Q: The target is a pentapeptide repeat-containing protein from Nitratireductor.

Target sequence: MKAADIRALIAVPWQHGACVDLSGVVCEGRLDLGGLDITGVNFSGASFPDGIDATRARFLGVSWFSGADFGSTAGFTNALFANDARFEKTVFAAEALFSGAEFRGIARFDQAGFQMGVDFQEIACYGNFSIHGARMDRKASFRRAEWLGGLWCEAVRLPESADFSETQVHGRLWLRRAFVGSAKLESSSFALSYGYAYS

Starting binder: KVKFNSSKYFKYNVESLFKRIVVFLERLASGDYDEDDVQNQFESIQEILSLMSKEELEELIKLLKKFFKENGFDFFFR

This is the structural model for those sequences.
Amino acid sequence: MKAADIRALIAVPWQHGACVDLSGVVCEGRLDLGGLDITGVNFSGASFPDGIDATRARFLGVSWFSGADFGSTAGFTNALFANDARFEKTVFAAEALFSGAEFRGIARFDQAGFQMGVDFQEIACYGNFSIHGARMDRKASFRRAEWLGGLWCEAVRLPESADFSETQVHGRLWLRRAFVGSAKLESSSFALSYGYAYS
Amino acid sequence: KVKFNSSKYFKYNVESLFKRIVVFLERLASGDYDEDDVQNQFESIQEILSLMSKEELEELIKLLKKFFKENGFDFFFR
């Protein structure tokens, strides 16, 4: 399915509960959603060989990318996810850019693979944010990230260079088997943390 | 192992907590939410409120009163 046709289906007014089923779609060309309002969408198992540009996009409904793959840059810089954002088992073969993104509900990256750099700096997540079992192979920045509904890091594998400067975690912090390089990820790795930590 | 991280290392921005509460209320008003996640958001807000000083709570209440005055109770029924 051509990127322009996918955009036409999902850059439409969102109504409560609306979710366009594009599961397993192969996106032909780079999907450009920059600055657009996006209805609920199911991209589970979808393929984006040329990546996505969703800079400042507003995902007003659910956004399901579970098991999707991005062959080129996946850009969500300054995007808004007003409802659940699910990226479980998603493969980012190139850069993954979430700088300044706001997650108003759940944000799940469970078992996601980030094969190149990932940028989560300056995100704010009001629901549960999970990187349970995720792997980040190269660079990872969380600088100034705010996890306001807890952070689930169990079994995460982060690069030694991971940047946690000026981070805040509020709520439950799950750290069992979480590693930054060969070192354990601990509550003290974050600039601020409030609430129970489970290690 | 369970450890509680203390408020003595945290100074709250009342405006940030105000925004968290507004975002939570907007999510409830949407009617399109995961109940377990909303419960977790609520519990997180309660935990932070329990750590605030009287002065911080008074400032937060002032912001909330203004928000409800400007938006009314209709906000919850939309």

A: All structures and binding outcomes here are computed predictions, with no measured affinities behind them.

Q: What happens with Phe4Leu, Tyr9Ala and Tyr12Lys in the binder? Phe4, on its strand, rests against target Gly195 and Tyr196, while Tyr9 and Tyr12 only graze target Leu192 and His170, respectively.

A: The calculation favors this design, and it becomes the running best. Leu4 touches target Leu173, Ser187 and the stretch from Ser193 to Ala197, with a backbone hydrogen bond to Gly195. Ala9 and Lys12 both meet target Leu192. Leucine may seat the strand better, though no single replacement can take the credit.

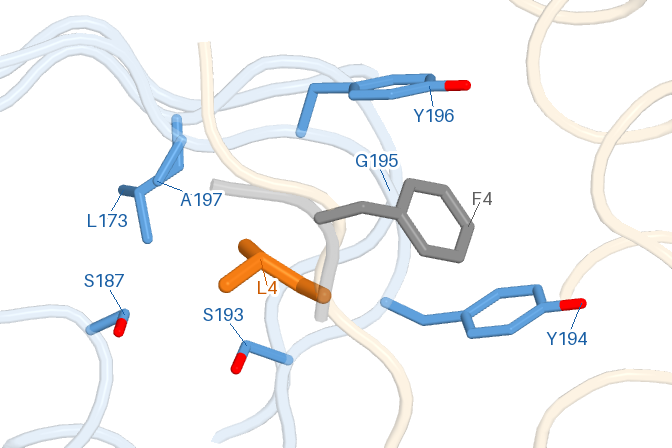
Phe4Leu, with the old side chain gray, the new one orange, and target residues including Leu173, Gly195 and Tyr196 blue. These views use one predicted model apiece and draw its polar contacts as dashes; only those that persist from model to model count as bonds in the text.

Q: What about adding Lys1Phe and Arg20Ile? Lys1 lies against target Tyr196 and Tyr198. Arg20, in the first helix, touches target Leu148 and Gly149 and hydrogen-bonds to the Leu148 backbone.

A: A much weaker binder is expected. Phe1 keeps the same neighbors, but Ile20 retains only the packing against target Leu148. Its side chain cannot donate a hydrogen bond, which may be part of the cost.

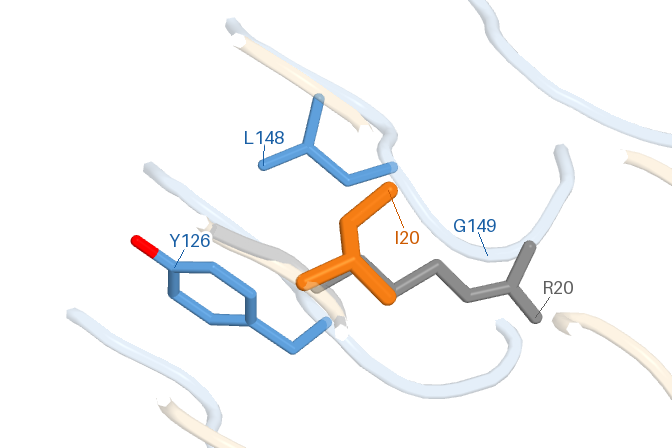
Arg20Ile beside target Tyr126, Leu148 and Gly149.

Q: And Asp32Phe with Glu56Ala? Asp32, in a loop, touches target Trp14 and hydrogen-bonds to His16 and Asn83. Glu56, in the third helix, hydrogen-bonds to target Tyr194.

A: The pair is disfavored. Phe32 holds on to target Trp14 alone, and Ala56 has no stable contact. Losing polar interactions at either site could be responsible.

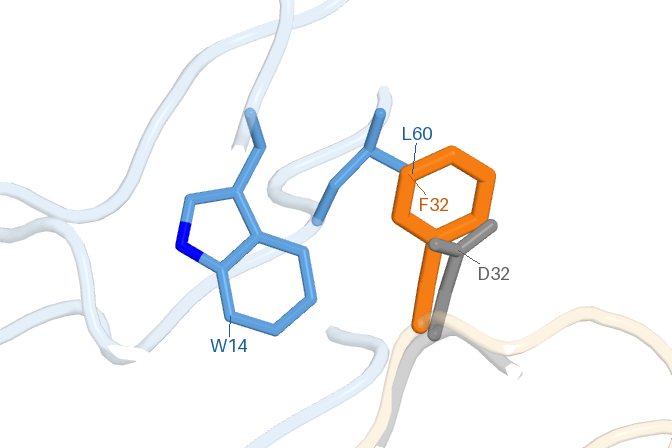
Asp32Phe near target Trp14 and Leu60, with the old binder overlaid on the new pose.

Q: How do Lys12Asp and Arg20Leu fare? Lys12 touches target Leu192, and Arg20 has its hydrogen bond to target Leu148.

A: This design is expected to be a weaker binder. Asp12 loses steady contact, while Leu20 lies against target Tyr126 and Leu148 without the hydrogen bond. Hydrophobic packing again seems a poor substitute for arginine, although neither replacement of Arg20 comes alone.

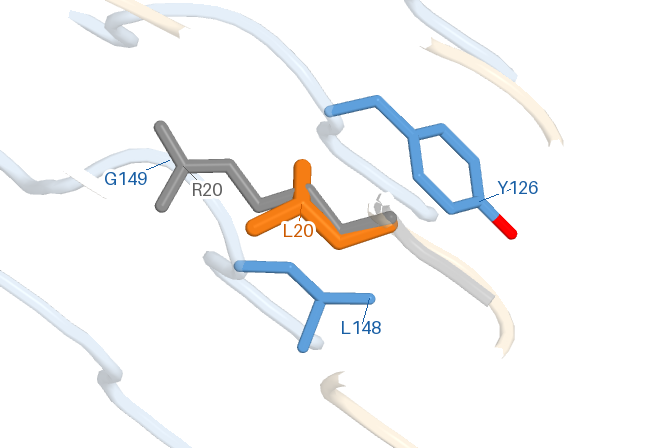
Arg20Leu with target Tyr126, Leu148 and Gly149.

Q: What of Leu4His and Lys19Arg? Leu4 nestles among target Leu173, Ser187 and Ser193 to Ala197, and Lys19 forms a salt bridge with target Glu146.

A: The calculation disfavors them. Arg19 preserves the salt bridge, but His4 touches only target Ser193 and loses the backbone bond to Gly195. The more polar ring probably fits this site less well than leucine.

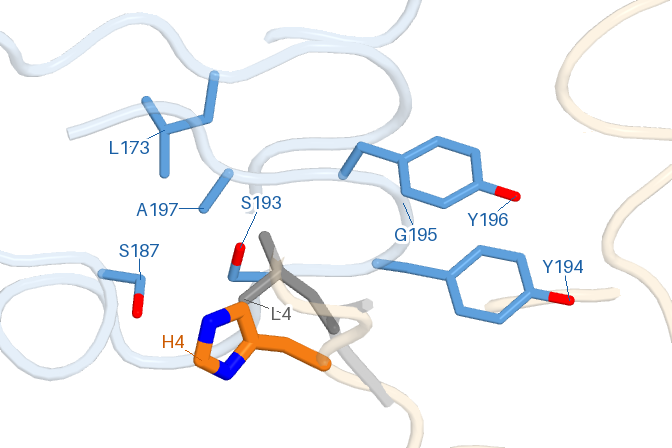
Leu4His among target Leu173, Ser187 and Ser193 to Ala197.

Q: What does Lys3Thr do alone? Lys3, on the strand, leans on target Tyr196.

A: It is expected to give a stronger binder and joins the running best. Thr3 makes a backbone hydrogen bond to target Ala197, taking over from binder Val2. Binder Lys1 pairs with the backbone of target Ser199, and binder Asn5 bonds to target Ser187. Threonine's branched side chain suits strands, so it may steady this pairing.

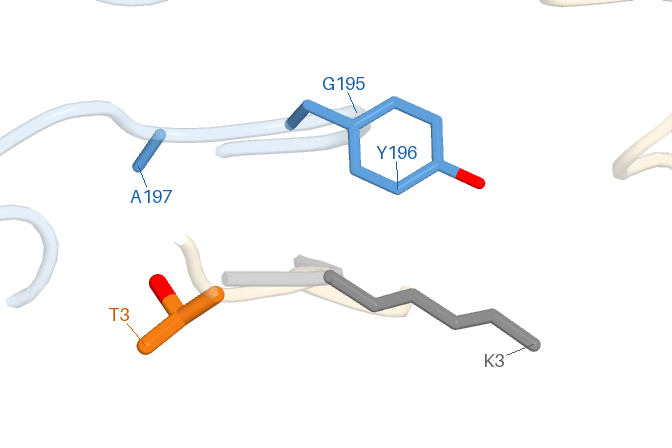
Lys3Thr alongside target Gly195, Tyr196 and Ala197.

Q: How about Glu47Leu and Glu56Lys? Glu47, in the second helix, touches target Tyr196 and forms a salt bridge with Arg172. Glu56 now only brushes target Tyr194.

A: They are strongly disfavored. Leu47 meets target Tyr194 instead, and Lys56 has no lasting contact. Binder Lys19 also trades target Glu146 for Glu102, ending up near the like-charged Arg104. The lost bridge to target Arg172 is a plausible contributor.

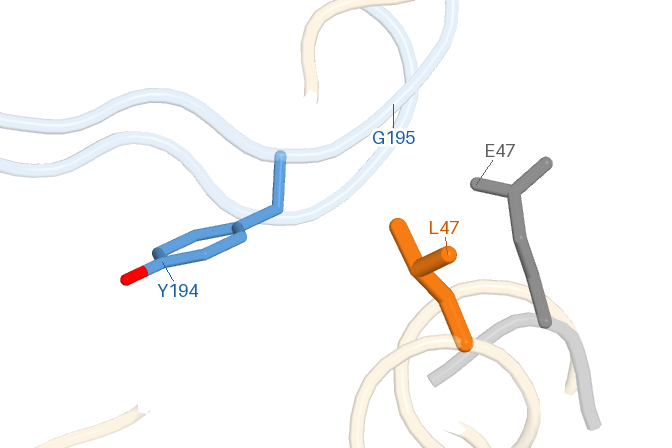
Glu47Leu near target Tyr194 and Gly195, with the old binder overlaid on the new pose.

Q: And Asn40Asp with Ser44Asn? Both sit in the second helix, where neither old residue steadily touches the target.

A: This design is favored, so both replacements enter the running best. Asp40 hydrogen-bonds to target Asn128 and forms a salt bridge with Arg172, while Asn44 only skims that area. Another negative charge beside the arginine is the likeliest explanation, but the two effects cannot be separated.

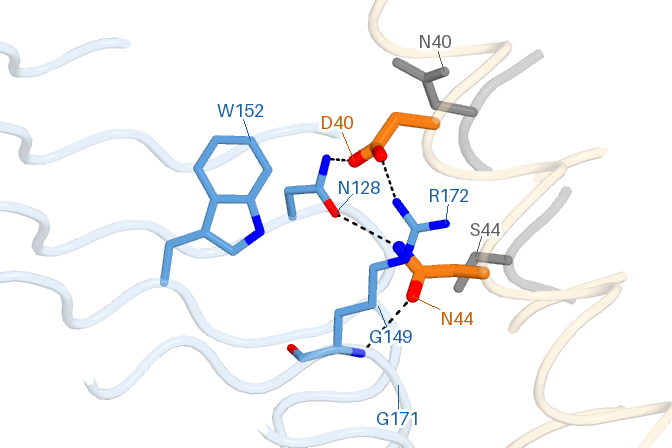
Ser44Asn and Asn40Asp with target Asn128, Gly149, Trp152, Gly171 and Arg172.

Q: What about Asp32Leu by itself? Asp32 currently touches target Trp14 and His16 and hydrogen-bonds to the Gly17 backbone.

A: A weaker binder is expected. Like phenylalanine earlier, Leu32 keeps only target Trp14, suggesting that this loop needs a polar side chain to hold its other contacts.

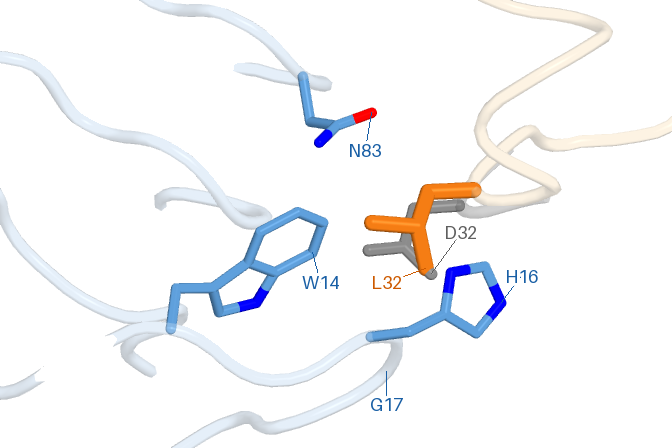
Asp32Leu beside target Trp14, His16, Gly17 and Asn83.

Q: How does Asn13Leu turn out? Asn13, in the first helix, rests on target Tyr194.

A: The calculation heavily disfavors it. Leu13 touches target His170 as well as Tyr194, while binder Arg20 and Arg27 lose contact with target Gly149 and Gly105, respectively. These small shifts do not explain so large a drop.

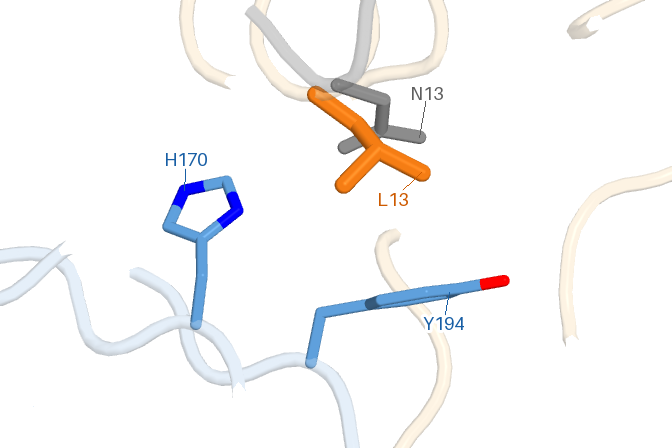
Asn13Leu with target His170 and Tyr194.

Q: And Val23Met, further along that helix? Val23 sits against target Arg104 and Tyr126.

A: That design is expected to be a weaker binder. Met23 has the same partners, but binder Glu26 loses its salt bridge to target Arg104. The longer side chain may disturb that arginine's position.

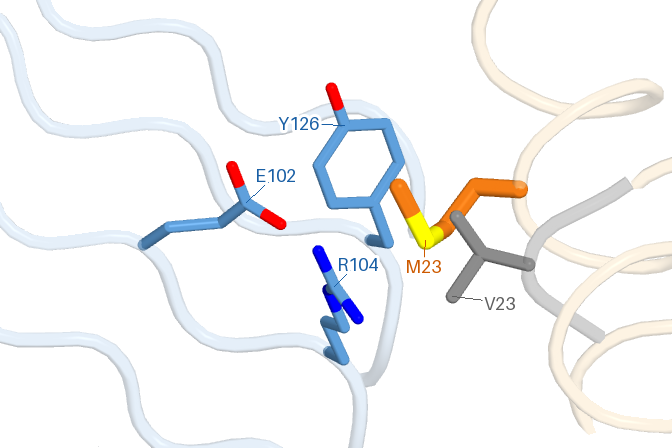
Val23Met near target Glu102, Arg104 and Tyr126.

Q: What if Asn13Leu comes with Ile48Val and Phe77Leu? Asn13 touches target Tyr194, Ile48 touches target Gly171 and Tyr194, and Phe77 has no steady partner on the target.

A: The combination is strongly disfavored. Leu13 again reaches target His170, the shorter Val48 loses target Gly171, and Leu77 stays off the interface. Asn13Leu alone is already very costly, so this says little about the other two.

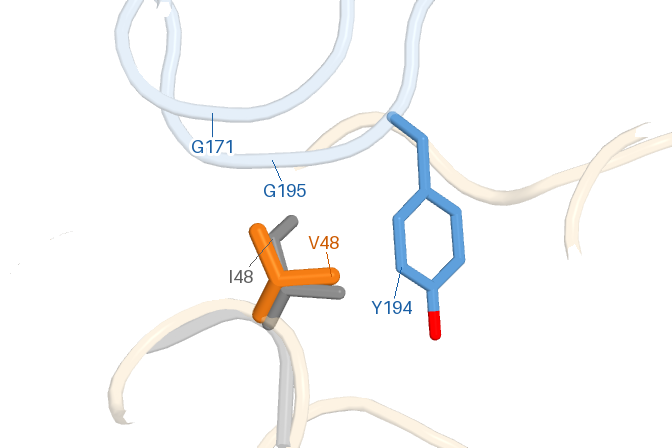
Ile48Val beside target Gly171, Tyr194 and Gly195.

Q: What does Glu47Asp do? Glu47 lies against target Arg172 in a salt bridge.

A: Predicted binding is essentially unchanged, and the running best keeps Glu47. Asp47 maintains the bridge and touches target Tyr196, so charge seems to matter more than length here.

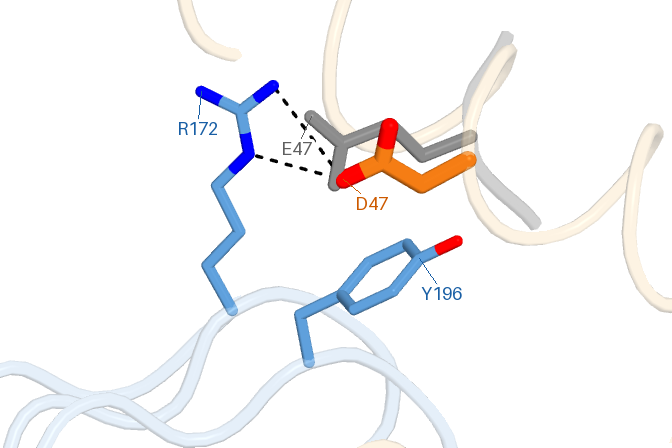
Glu47Asp with target Arg172 and Tyr196.

Q: And Glu47Arg, replacing that same partner of target Arg172?

A: A far weaker binder is expected. Arg47 touches target Tyr196 but puts a positive charge next to Arg172. Attraction presumably turns into repulsion, and a need for negative charge also fits the leucine and aspartate designs.

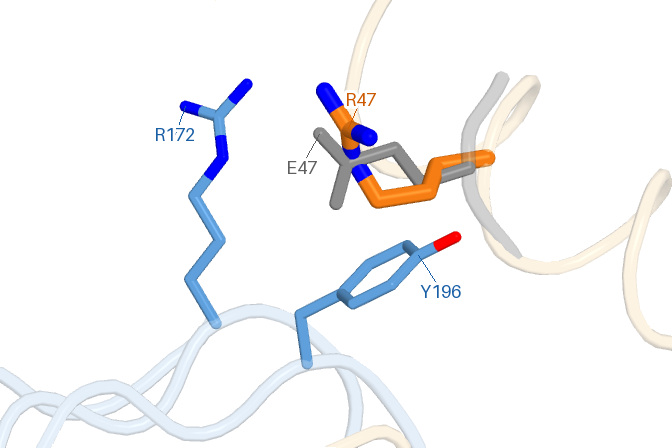
Glu47Arg with target Arg172 and Tyr196.

Q: How do Asn44Gln, Met52Leu and Glu56Asp fare? Asn44 lightly touches target Asn128, Gly149, Gly171 and Arg172, and the other two graze target Tyr194.

A: They are disfavored by a wide margin. Gln44 hydrogen-bonds to target Asn128 and rests on Arg172, Leu52 still grazes target Tyr194, and Asp56 has no stable contact. Binder Asp32 loses its bond to target Gly17, but the contacts offer no clear explanation.

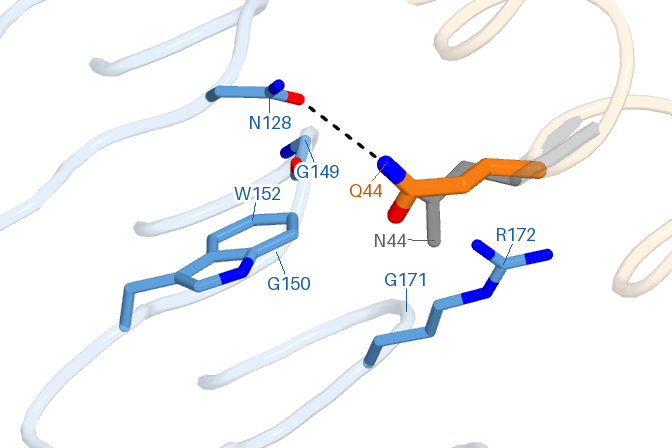
Asn44Gln among target residues including Asn128, Trp152 and Arg172.

Q: What about Ser16Asn, Val23Asp and Glu47Asp? Ser16 touches target His170, Val23 meets target Arg104 and Tyr126, and Glu47 pairs with target Arg172.

A: This is expected to be a much weaker binder, even though Asn16 hydrogen-bonds to target Gln168 and His170, Asp23 bridges to target Arg104, and Asp47 keeps its bridge. Glu47Asp is neutral alone, which points toward the other two. Partly burying a charge at position 23 may cost more than its salt bridge returns.

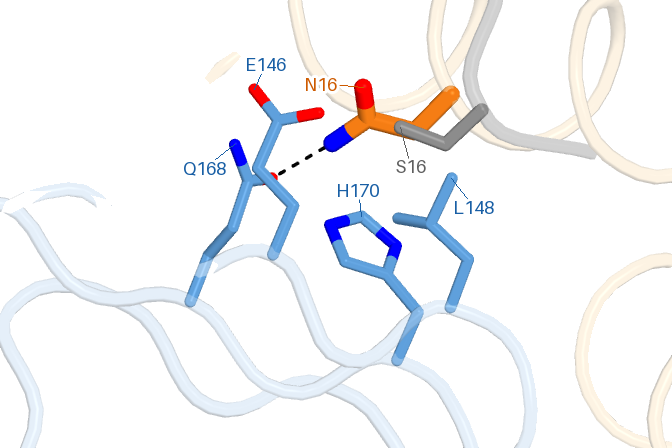
Ser16Asn near target Glu146, Leu148, Gln168 and His170.

Q: And Arg27His, Asn44Lys and Leu51Ser? Arg27 forms a salt bridge with target Asp84 and touches Arg104 and Gly105. Asn44 skims the area around target Arg172, and Leu51 lies on target Tyr194.

A: The calculation strongly disfavors this design. His27 hydrogen-bonds to target Ala82 and Asn83 but lacks the salt bridge, Lys44 just brushes target Leu148 and His170, and Ser51 loses contact. Both the missing charge pair and the lost hydrophobic packing may contribute.

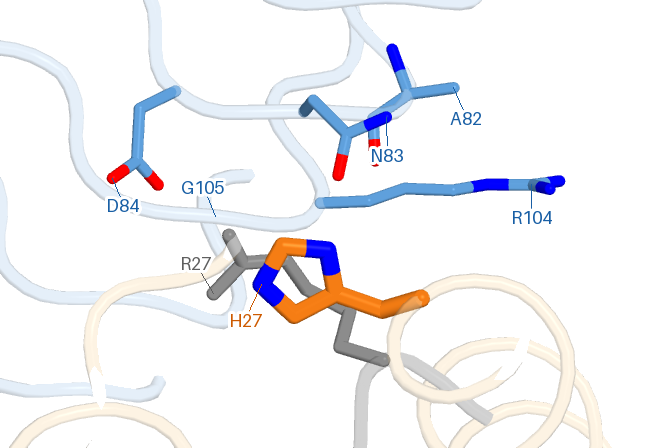
Arg27His with target Ala82, Asn83, Asp84, Arg104 and Gly105.

Q: Which design is best overall?

A: The one carrying Lys3Thr, Phe4Leu, Tyr9Ala, Tyr12Lys, Asn40Asp and Ser44Asn. It is expected to be a much stronger binder than the starting design, and its interface is predicted with confidence.

Its sequence: KVTLNSSKAFKKNVESLFKRIVVFLERLASGDYDEDDVQDQFENIQEILSLMSKEELEELIKLLKKFFKENGFDFFFR

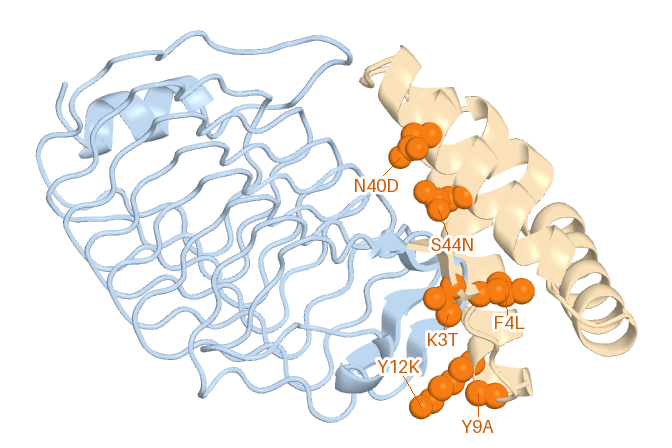
The whole final complex, with the target pale blue, the binder pale orange and the side chains that differ from the start as orange spheres.

Q: What does this target want from a binder?

A: The predictions favor a binder strand that pairs with the target backbone at Gly195, Ala197 and Ser199, with strand-friendly threonine at position 3 and, probably, leucine at 4.

In the second helix, they favor negative charge facing target Arg172: glutamate or aspartate at 47, and Asp40 introduced together with Asn44. Nearby, the binder's hydrophobic Ile48 and Leu51 cover target Tyr194.

In the first helix and the loop after it, they favor keeping Asn13, a compact Val23 against target Arg104 and Tyr126, and a polar Asp32 by target Trp14, His16 and Gly17. Binder Arg20 and Arg27, which engage target Leu148 and Asp84, also look worth keeping, though that evidence comes from combined replacements.

The predictions argue against positive charge at binder position 47, leucine at 13, longer or charged side chains at 23, and hydrophobic ones at 32.